# Tracing mutations in a minibinder for a Mesorhizobium Crp/Fnr regulator

The target is a Crp/Fnr family transcriptional regulator from Mesorhizobium.

Target sequence: MTLAPESNPKIQDTPPFRIPLSDADRAFLTGLGATLRRYAPHETIMRQGDDEGRAFIIHSGWSCVHTDLPDGERQIIDFPFSGDIIGLRAYQSPSYISLTSITKLIVFEVPAKALTAAVEHSPRLAGTFLSVAARQRAILVEHLTNVGRRRGAARAAHLLLEIGTRLGDGQRLASHYECPLTQYDLADALGMTAIHINRILKDLRELDLLSFRHRTVDFINLPATKKFAGFNPSYLLLERI

Starting binder: MFFLLDKMSDEELEAELKTFKRMIEALAKYLVSPENPDPDYVLALIDFAREMVEAIKAVLRRQRRRRRRRR

Predicted starting complex, target first:
């Protein structure tokens, strides 16, 4: 037997399930039939049209959910990372979205039916799934508002503030965070060109609000950046009472 | 799951409706359980699930009206 210096991650230790669990909850999660999958950067995990009935729980790394338009343009809807669940649809239907890794990505792949069955057996697990779902809905509503009504620099600042808040694994936004997103990722998420994003990032630096350089977002003046973007994190906090 | 309810078929919407109703039932039992440390949080989850039930019902009604007008 080879000695393994590190063990594979376990689904019950992954953020959306890192809660006080009963023995029955732990047994149920262990029995889900989850398969650990590892992806290199820029690999497709799930394509539009996929109807294999799979759900994905992100353990670590960054990904994007997107649709591809007929002209070759890509619309990014969100950037899932640790604690997010994709494909929580237990029923036969082709996926409307694609899931692609941005960094090395570790996921648990489960039959979507197995996740929905957990709801009938455990109120803690039902609460966890509803918390994830409620947060996803709030994020999507805010993204729609952002792209539809916020002006360019405020739109970008709002997204970067939101991402930083989500990464905080609590309720506190750090003054900086590592961010592997490219200007093309931001452009596709914000409905802009990469050239416009670069100009906007320059403007935000010149206003002493934030800097996104060298794969790091640094909030030079966090209170001013929040005010400039109109950022209120309350939509992200439903699951944290 | 919560993307674009309007693009879901009636069958998909009915399945989601059943799932949310089952979630409400499970959470209602938990709400009054002595093992529940935070009833206000469980109530918030129930409220969200009820909102989803009503949204799905509204989409189903709208899709059925569209099909009637096209016949």
């Amino acid at each position: 037997m080879t000695l393994a210096p590190e063990s594979n991650p376990k689904i019950q230790d992954t953020p959306p399930f890192r809660i006080p669990l009963s023995d029955a909850d732990r047994a149920f999660l262990t029995g889900l039939g989850a398969t650990l999958r590892r992806y290199a950067p820029h690999e497709t995990i799930m394509r539009q049209g996929d109807d294999e009935g799979r759900a994905f729980i992100i353990h670590s790394g960054w990904s994007c959910v997107h649709t591809d338009l007929p002209d070759g343009e890509r619309q990014i809807i969100d950037f899932p990372f640790s604690g997010d669940i994709i494909g929580l649809r237990a029923y036969q239907s082709p996926s409307y979205i694609s899931l692609t890794s941005i960094t090395k990505l570790i996921v648990f792949e489960v039959p979507a039916k197995a996740l929905t069955a957990a709801v009938e057996h455990s109120p803690r697990l039902a609460g966890t799934f509803l918390s994830v779902a409620a947060r996803q809905r709030a994020i999507l509503v805010e993204h729609l508002t952002n792209v539809g009504r916020r002006r360019g620099a405020a739109r970008a600042a709002h997204l970067l503030l939101e991402i930083g808040t989500r990464l905080g694994d609590g309720q506190r936004l750090a003054s900086h965070y590592e961010c592997p997103l490219t200007q093309y990722d931001l452009a596709d998420a914000l409905g802009m060109t990469a050239i416009h994003i670069n100009r906007i990032l320059k403007d935000l630096r010149e206003l002493d609000l934030l800097s996104f350089r060298h794969r790091t977002v640094d909030f030079i003046n966090l209170p001013a950046t929040k005010k400039f973007a109109g950022f209120n994190p309350s939509y992200l906090l439903l699951e944290r009472i | 799951m919560f993307f674009l309810l309007d693009k879901m078929s009636d069958e998909e919407l009915e399945a989601e409706l059943k799932t949310f109703k089952r979630m409400i039932e499970a959470l209602a039992k938990y709400l009054v359980s002595p093992e529940n440390p935070d009833p206000d949080y469980v109530l918030a989850l129930i409220d969200f699930a009820r909102e989803m039930v009503e949204a799905i019902k509204a989409v189903l009604r709208r899709q059925r009206r569209r099909r009637r007008r096209r016949r």

All structures and binding outcomes here come from computation, not measurement.

## Trial 1: Asp38→Phe

Binder loop residue Asp38 makes no lasting target contact. With Phe in place, predicted binding is weaker than for the starting design, our running best. The variant cannot be placed reliably on the target, and the contacts don't explain why.

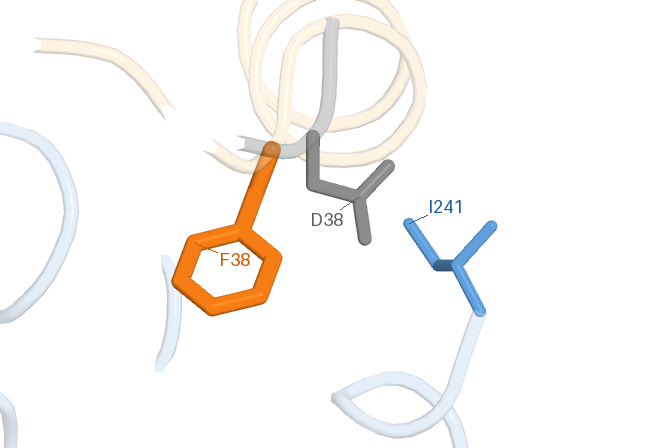
Asp38→Phe near target Ile241, with the old side chain gray, the new one orange and the target blue. Here and below, any dashes link polar atoms that lie close in one sampled model; the description keeps to bonds found in a majority of the models.

## Trial 2: Glu16→Pro

Glu16, in the binder's first helix, grazes target Arg89 and Tyr91. When Pro is introduced, modelled binding weakens. No dependable pose emerges. Proline lacks a backbone NH, so it probably disrupts the helix.

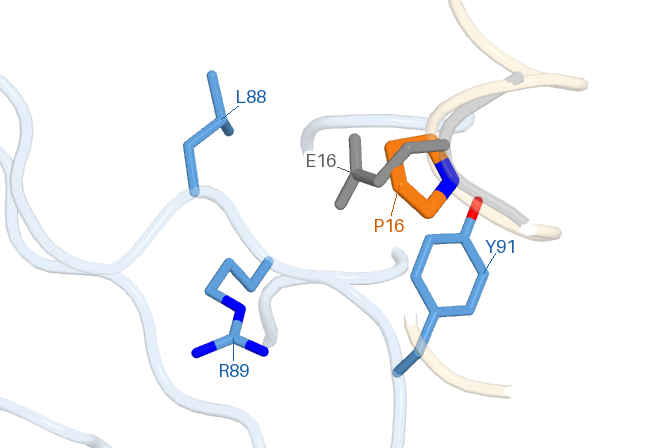
Glu16→Pro, overlaid on the earlier pose, with target Leu88, Arg89 and Tyr91.

## Trial 3: Leu45→Ile

Leu45, in the binder's second helix, rests against target Gly127, Leu130 and Ser131. The predicted call for Ile: worse. Its placement is uncertain. Ile is similarly hydrophobic but branches nearer the backbone, which may suit both the helix and this surface less well.

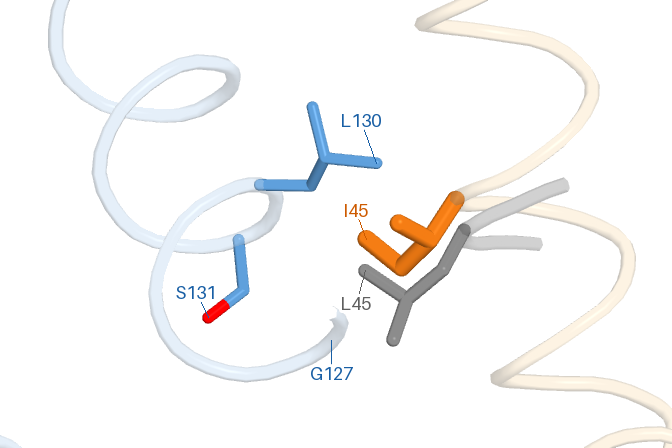
Leu45→Ile beside target Gly127, Leu130 and Ser131.

## Trial 4: Leu45→Asp

The same leucine, covering target Leu130 and its neighbors, now becomes Asp. Computed binding is weaker than for the running best, with no trustworthy pose. Burying a carboxylate against this largely nonpolar patch is likely costly.

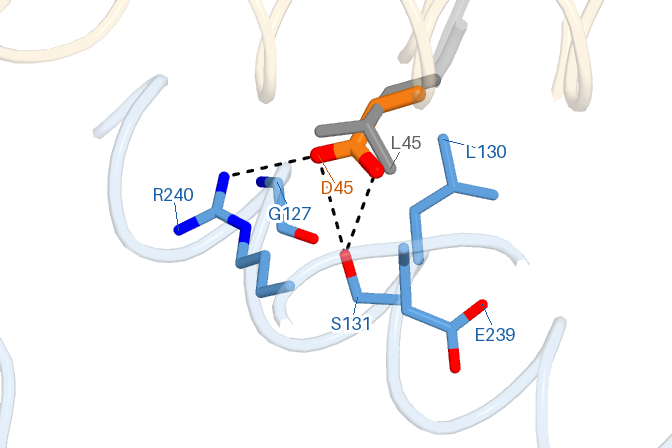
Leu45→Asp with target Gly127, Leu130, Ser131, Glu239 and Arg240.

## Trial 5: Leu45→Lys

When Lys takes over that contact with target Gly127, Leu130 and Ser131, predicted binding weakens. The pose is again unresolved. With both charges and an isomer losing, the site seems to want leucine's shape as well as its hydrophobicity.

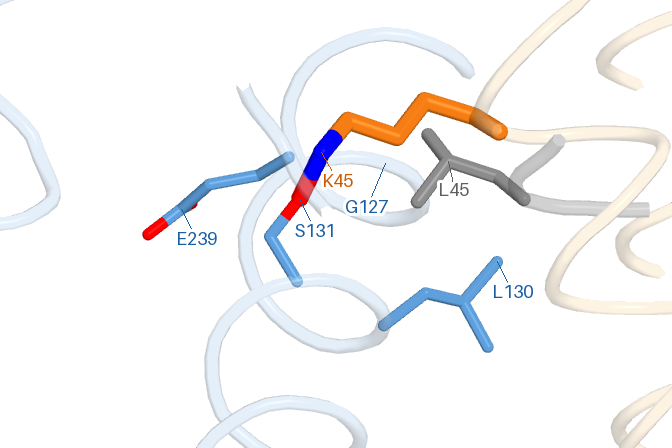
Leu45→Lys with target Gly127, Leu130, Ser131 and Glu239.

## Trial 6: Asn36→Thr

Binder loop residue Asn36 has no consistent target partner. The computed call for Thr: no real difference. The variant's pose is uncertain, but the tie fits a position outside the interface. Asn stays.

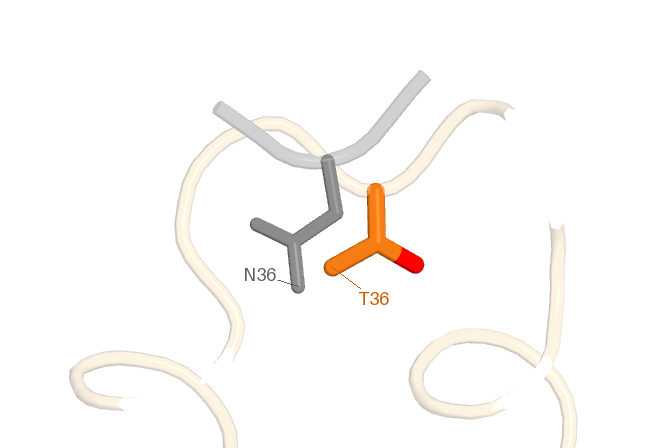
Asn36→Thr, with no target residue near enough to draw.

## Trial 7: Ala15→Met and Ala49→Ile

Ala15, in the binder's first helix, touches target Tyr91, and Ala49, in the second, touches target Leu130. With Met and Ile in place, predicted binding is weaker. No reliable arrangement is found. Either larger side chain could crowd a close contact, but their effects can't be separated.

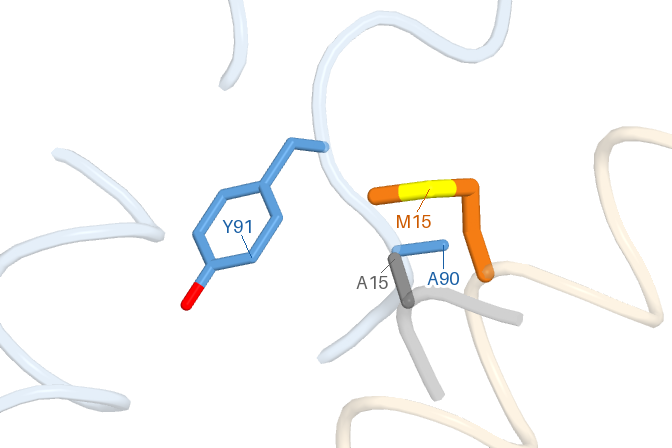
Ala15→Met beside target Ala90 and Tyr91.

## Trial 8: Leu4→Asn

Leu4, in the binder's N-terminal loop, leans on target Tyr96. When Asn is introduced, modelled binding is essentially unchanged. Asn4 loses that contact, while binder Phe2 picks up target Leu140. Perhaps the leucine contributes little, or the loop compensates. The mutation is not kept.

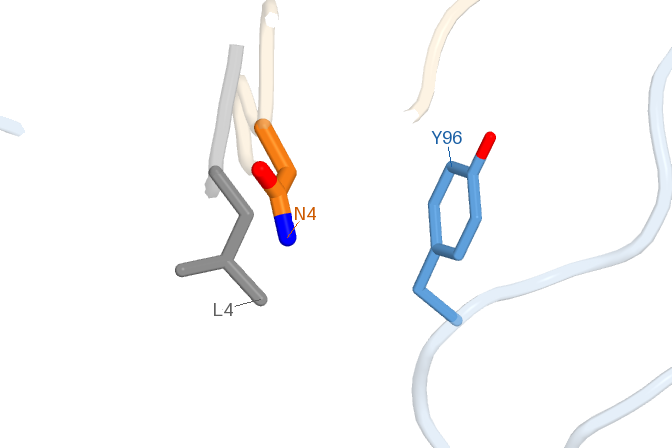
Leu4→Asn next to target Tyr96.

## Trial 9: Leu4→Val and Tyr41→Phe

Binder Leu4 contacts target Tyr96, while Tyr41, in the second helix, hydrogen-bonds to target Ser131 and touches Ile241. The predicted call for the pair: worse. The complex is poorly defined. Since position 4 tolerates Asn, the lost tyrosine hydroxyl is the likelier suspect, though it isn't tested alone.

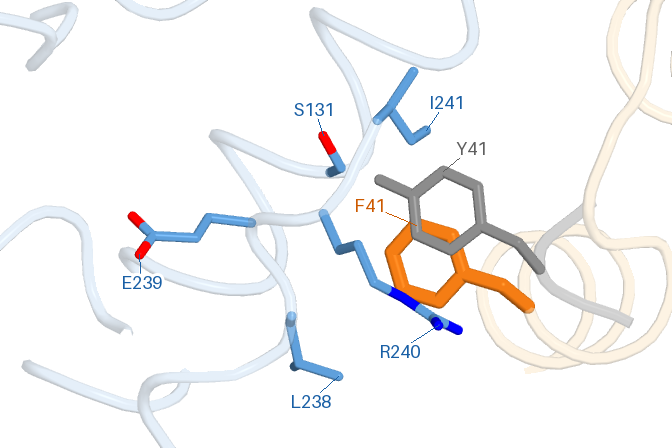
Tyr41→Phe with target Ser131 and Leu238 through Ile241.

## Trial 10: Glu11→Gln

Glu11, in the binder's first helix, has no stable hold on the target. With Gln in place, predicted binding is stronger, making this the running best. Gln11 lies against target Tyr91 and hydrogen-bonds to it. A neutral amide can donate hydrogen bonds and is easier to shield from water than a carboxylate, which may explain the gain.

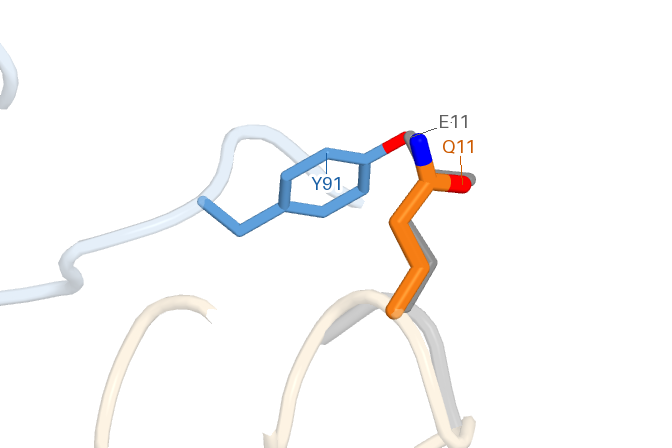
Glu11→Gln beside target Tyr91.

## Trial 11: Glu16→Arg and Tyr41→Phe

In the new running best, binder Glu16 touches target Ala90 and hydrogen-bonds to its backbone, while binder Tyr41 sits against target Arg18, Ile19 and Glu239. When both mutations are introduced, predicted binding drops sharply. No convincing pose remains. Arg16 may forfeit the hydrogen bond and repel target Arg89, but Phe41 could share the blame.

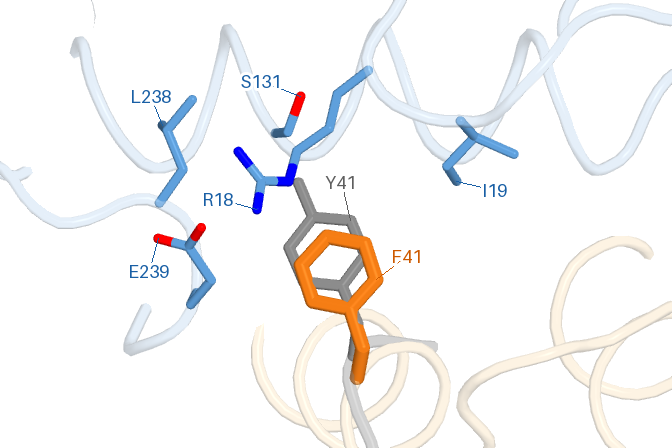
Tyr41→Phe, overlaid on the earlier pose, with target Arg18, Ile19, Ser131, Leu238 and Glu239.

## Trial 12: Glu35→Asp and Phe48→Ser

Binder loop residue Glu35 forms a salt bridge with target Arg124. Phe48, in the binder's second helix, spans target Leu130, Ala133, Ala134 and Arg137. The computed call: far worse. The binder has no settled position. Ser presumably leaves a hydrophobic patch uncovered, though the shorter Asp might also miss its arginine.

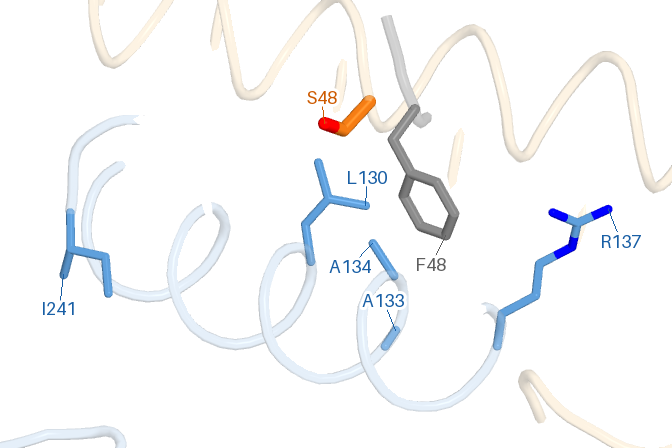
Phe48→Ser with target Leu130, Ala133, Ala134, Arg137 and Ile241.

## Trial 13: Thr19→Val

Thr19, in the binder's first helix, only brushes target Ala90, Thr116, Val119 and Glu120. With Val in place, predicted binding is much stronger, and the mutation is carried forward.

Val19 nestles against target Ala90 and Leu115. Trading a hydroxyl for a methyl keeps the shape and probably avoids burying a polar group among nonpolar neighbors. Other contacts shift too: binder Met1 replaces Phe2 on target Ala133, and binder Leu27 reaches target Gly127. Binder Arg22 and Tyr41 stop packing against target Glu120 and Glu239, respectively.

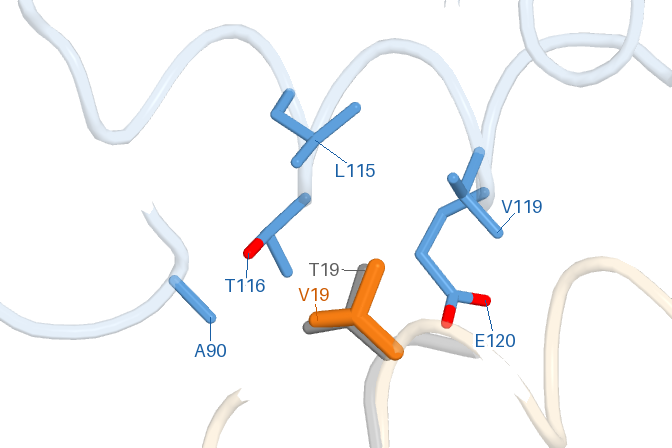
Thr19→Val among target Ala90, Leu115, Thr116, Val119 and Glu120.

## Trial 14: Leu4→Phe and Ala55→Glu

In the running best, neither binder Leu4 nor Ala55, in the second helix, keeps a target contact. When Phe and Glu are introduced, modelled binding improves, and both are kept.

Phe4 packs against target Tyr96 and Ile97, Glu55 forms a salt bridge with target Arg137, and binder Lys7 also meets Tyr96. Aromatic packing and charge pairing are both plausible contributors, and neither is isolated.

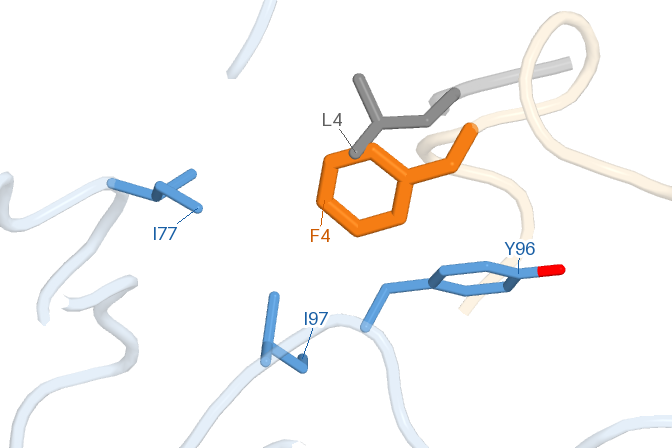
Leu4→Phe with target Ile77, Tyr96 and Ile97.

## Trial 15: Phe3→Leu

Phe3, in the binder's N-terminal loop, touches target Leu140. The predicted call for Leu: about the same. Leu3 makes no regular contact, suggesting that the ring adds little. The running best stands.

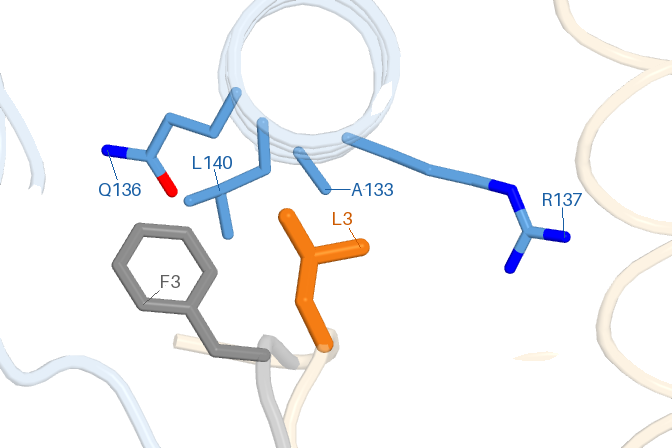
Phe3→Leu near target Ala133, Gln136, Arg137 and Leu140.

## Trial 16: Leu45→Ile

Binder Leu45 still covers target Gly127, Leu130 and Ser131. With Ile in this newer background, predicted binding is again weaker.

Ile45 keeps target Gly127 and Leu130 but trades Ser131 for Leu238. Binder Ala26, Leu27 and Pro37 lose target Pro123, Gly127 and Pro20, respectively. The altered branching may change how the whole binder seats.

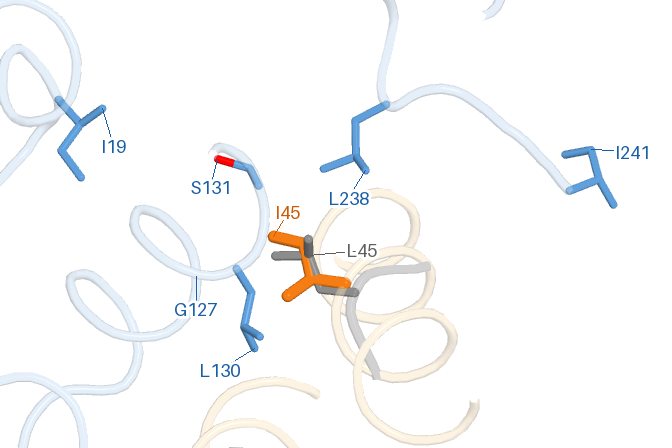
Leu45→Ile with target Ile19, Gly127, Leu130, Ser131, Leu238 and Ile241.

## Trial 17: Glu12→Leu

Glu12, in the binder's first helix, forms a salt bridge with target Arg89, hydrogen-bonds to Ser93 and Tyr96, and rests on Tyr91 and Ser93. When Leu is introduced, computed binding weakens greatly. The pose becomes unreliable. Leu can make none of those polar bonds, so this network is likely an anchor.

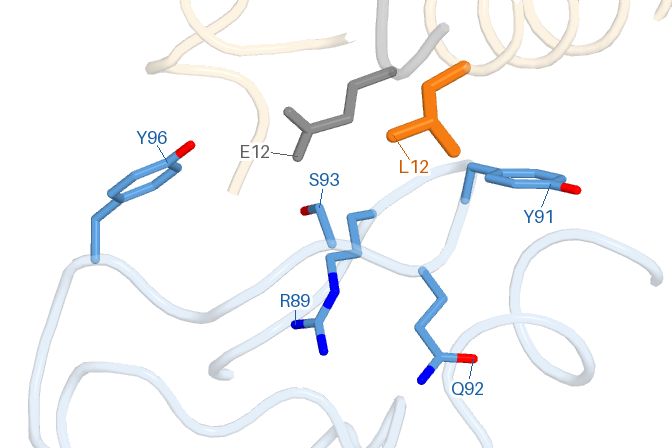
Glu12→Leu with target Arg89, Tyr91, Gln92, Ser93 and Tyr96.

## Trial 18: Phe3→Leu, Ala26→Ile, Leu27→Tyr and Ala49→Gly

Binder Phe3 touches target Leu140, first-helix Ala26 and Leu27 touch target Pro123 and Gly127, respectively, and binder Ala49 touches target Leu130. The predicted call: better, so all four are kept.

Ile26 covers target Pro123 and Ala126, and Tyr27 covers Gly127 and Leu130. Gly49 only skims Leu130, and Leu3 has no lasting partner. Binder Val19 gains target Thr116, and binder Met23 gains Phe129. Binder Tyr41 recovers its hydrogen bond to target Ser131 while leaving Arg18 and Ile19, and binder Pro37 leaves target Pro20.

The larger side chains may fill space over small target residues, with Gly49 perhaps making room. Phe3→Leu is neutral alone, and the other three aren't tested separately.

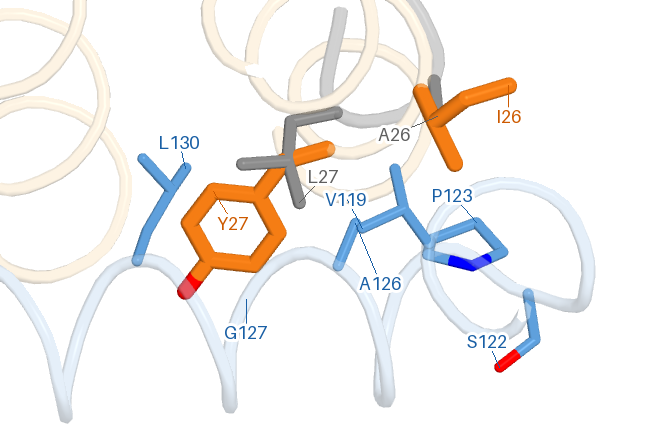
Leu27→Tyr and Ala26→Ile with target Val119, Ser122, Pro123, Ala126, Gly127 and Leu130.

## The overall best design

The trial 18 design is predicted to bind far better than the start, with a confidently modelled interface. It carries Phe3→Leu, Leu4→Phe, Glu11→Gln, Thr19→Val, Ala26→Ile, Leu27→Tyr, Ala49→Gly and Ala55→Glu.

Final sequence: MFLFLDKMSDQELEAELKVFKRMIEIYAKYLVSPENPDPDYVLALIDFGREMVEEIKAVLRRQRRRRRRRR

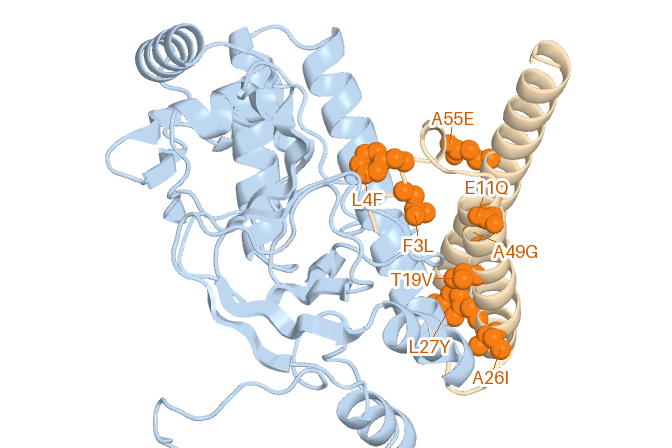
The whole final complex, with the target pale blue, the binder pale orange and side chains that differ from the start as orange spheres.

## What this target wants

The predictions favor hydrophobic cover for the target helix around Leu130, supplied by binder Phe20, Met23, Tyr27, Leu45 and Phe48. Position 45 prefers Leu to Ile, Asp or Lys. Nearby, a small nonpolar Val19 against target Ala90 gives the largest predicted gain from one mutation.

At the target loop from Arg89 to Tyr96, the models favor specific polar partners: an amide at binder position 11, a carboxylate at 12, and probably Glu16 for the Ala90 backbone.

Evidence is less direct for an aromatic at binder position 4, larger side chains at 26 and 27, small ones at 15 and 49, the Tyr41 hydroxyl, Phe48, and Glu55 opposite target Arg137, because these preferences rest on combined mutations.

The predictions argue against charge at binder position 45, proline at 16, a hydrophobic replacement for Glu12 and, for unclear reasons, Phe at 38.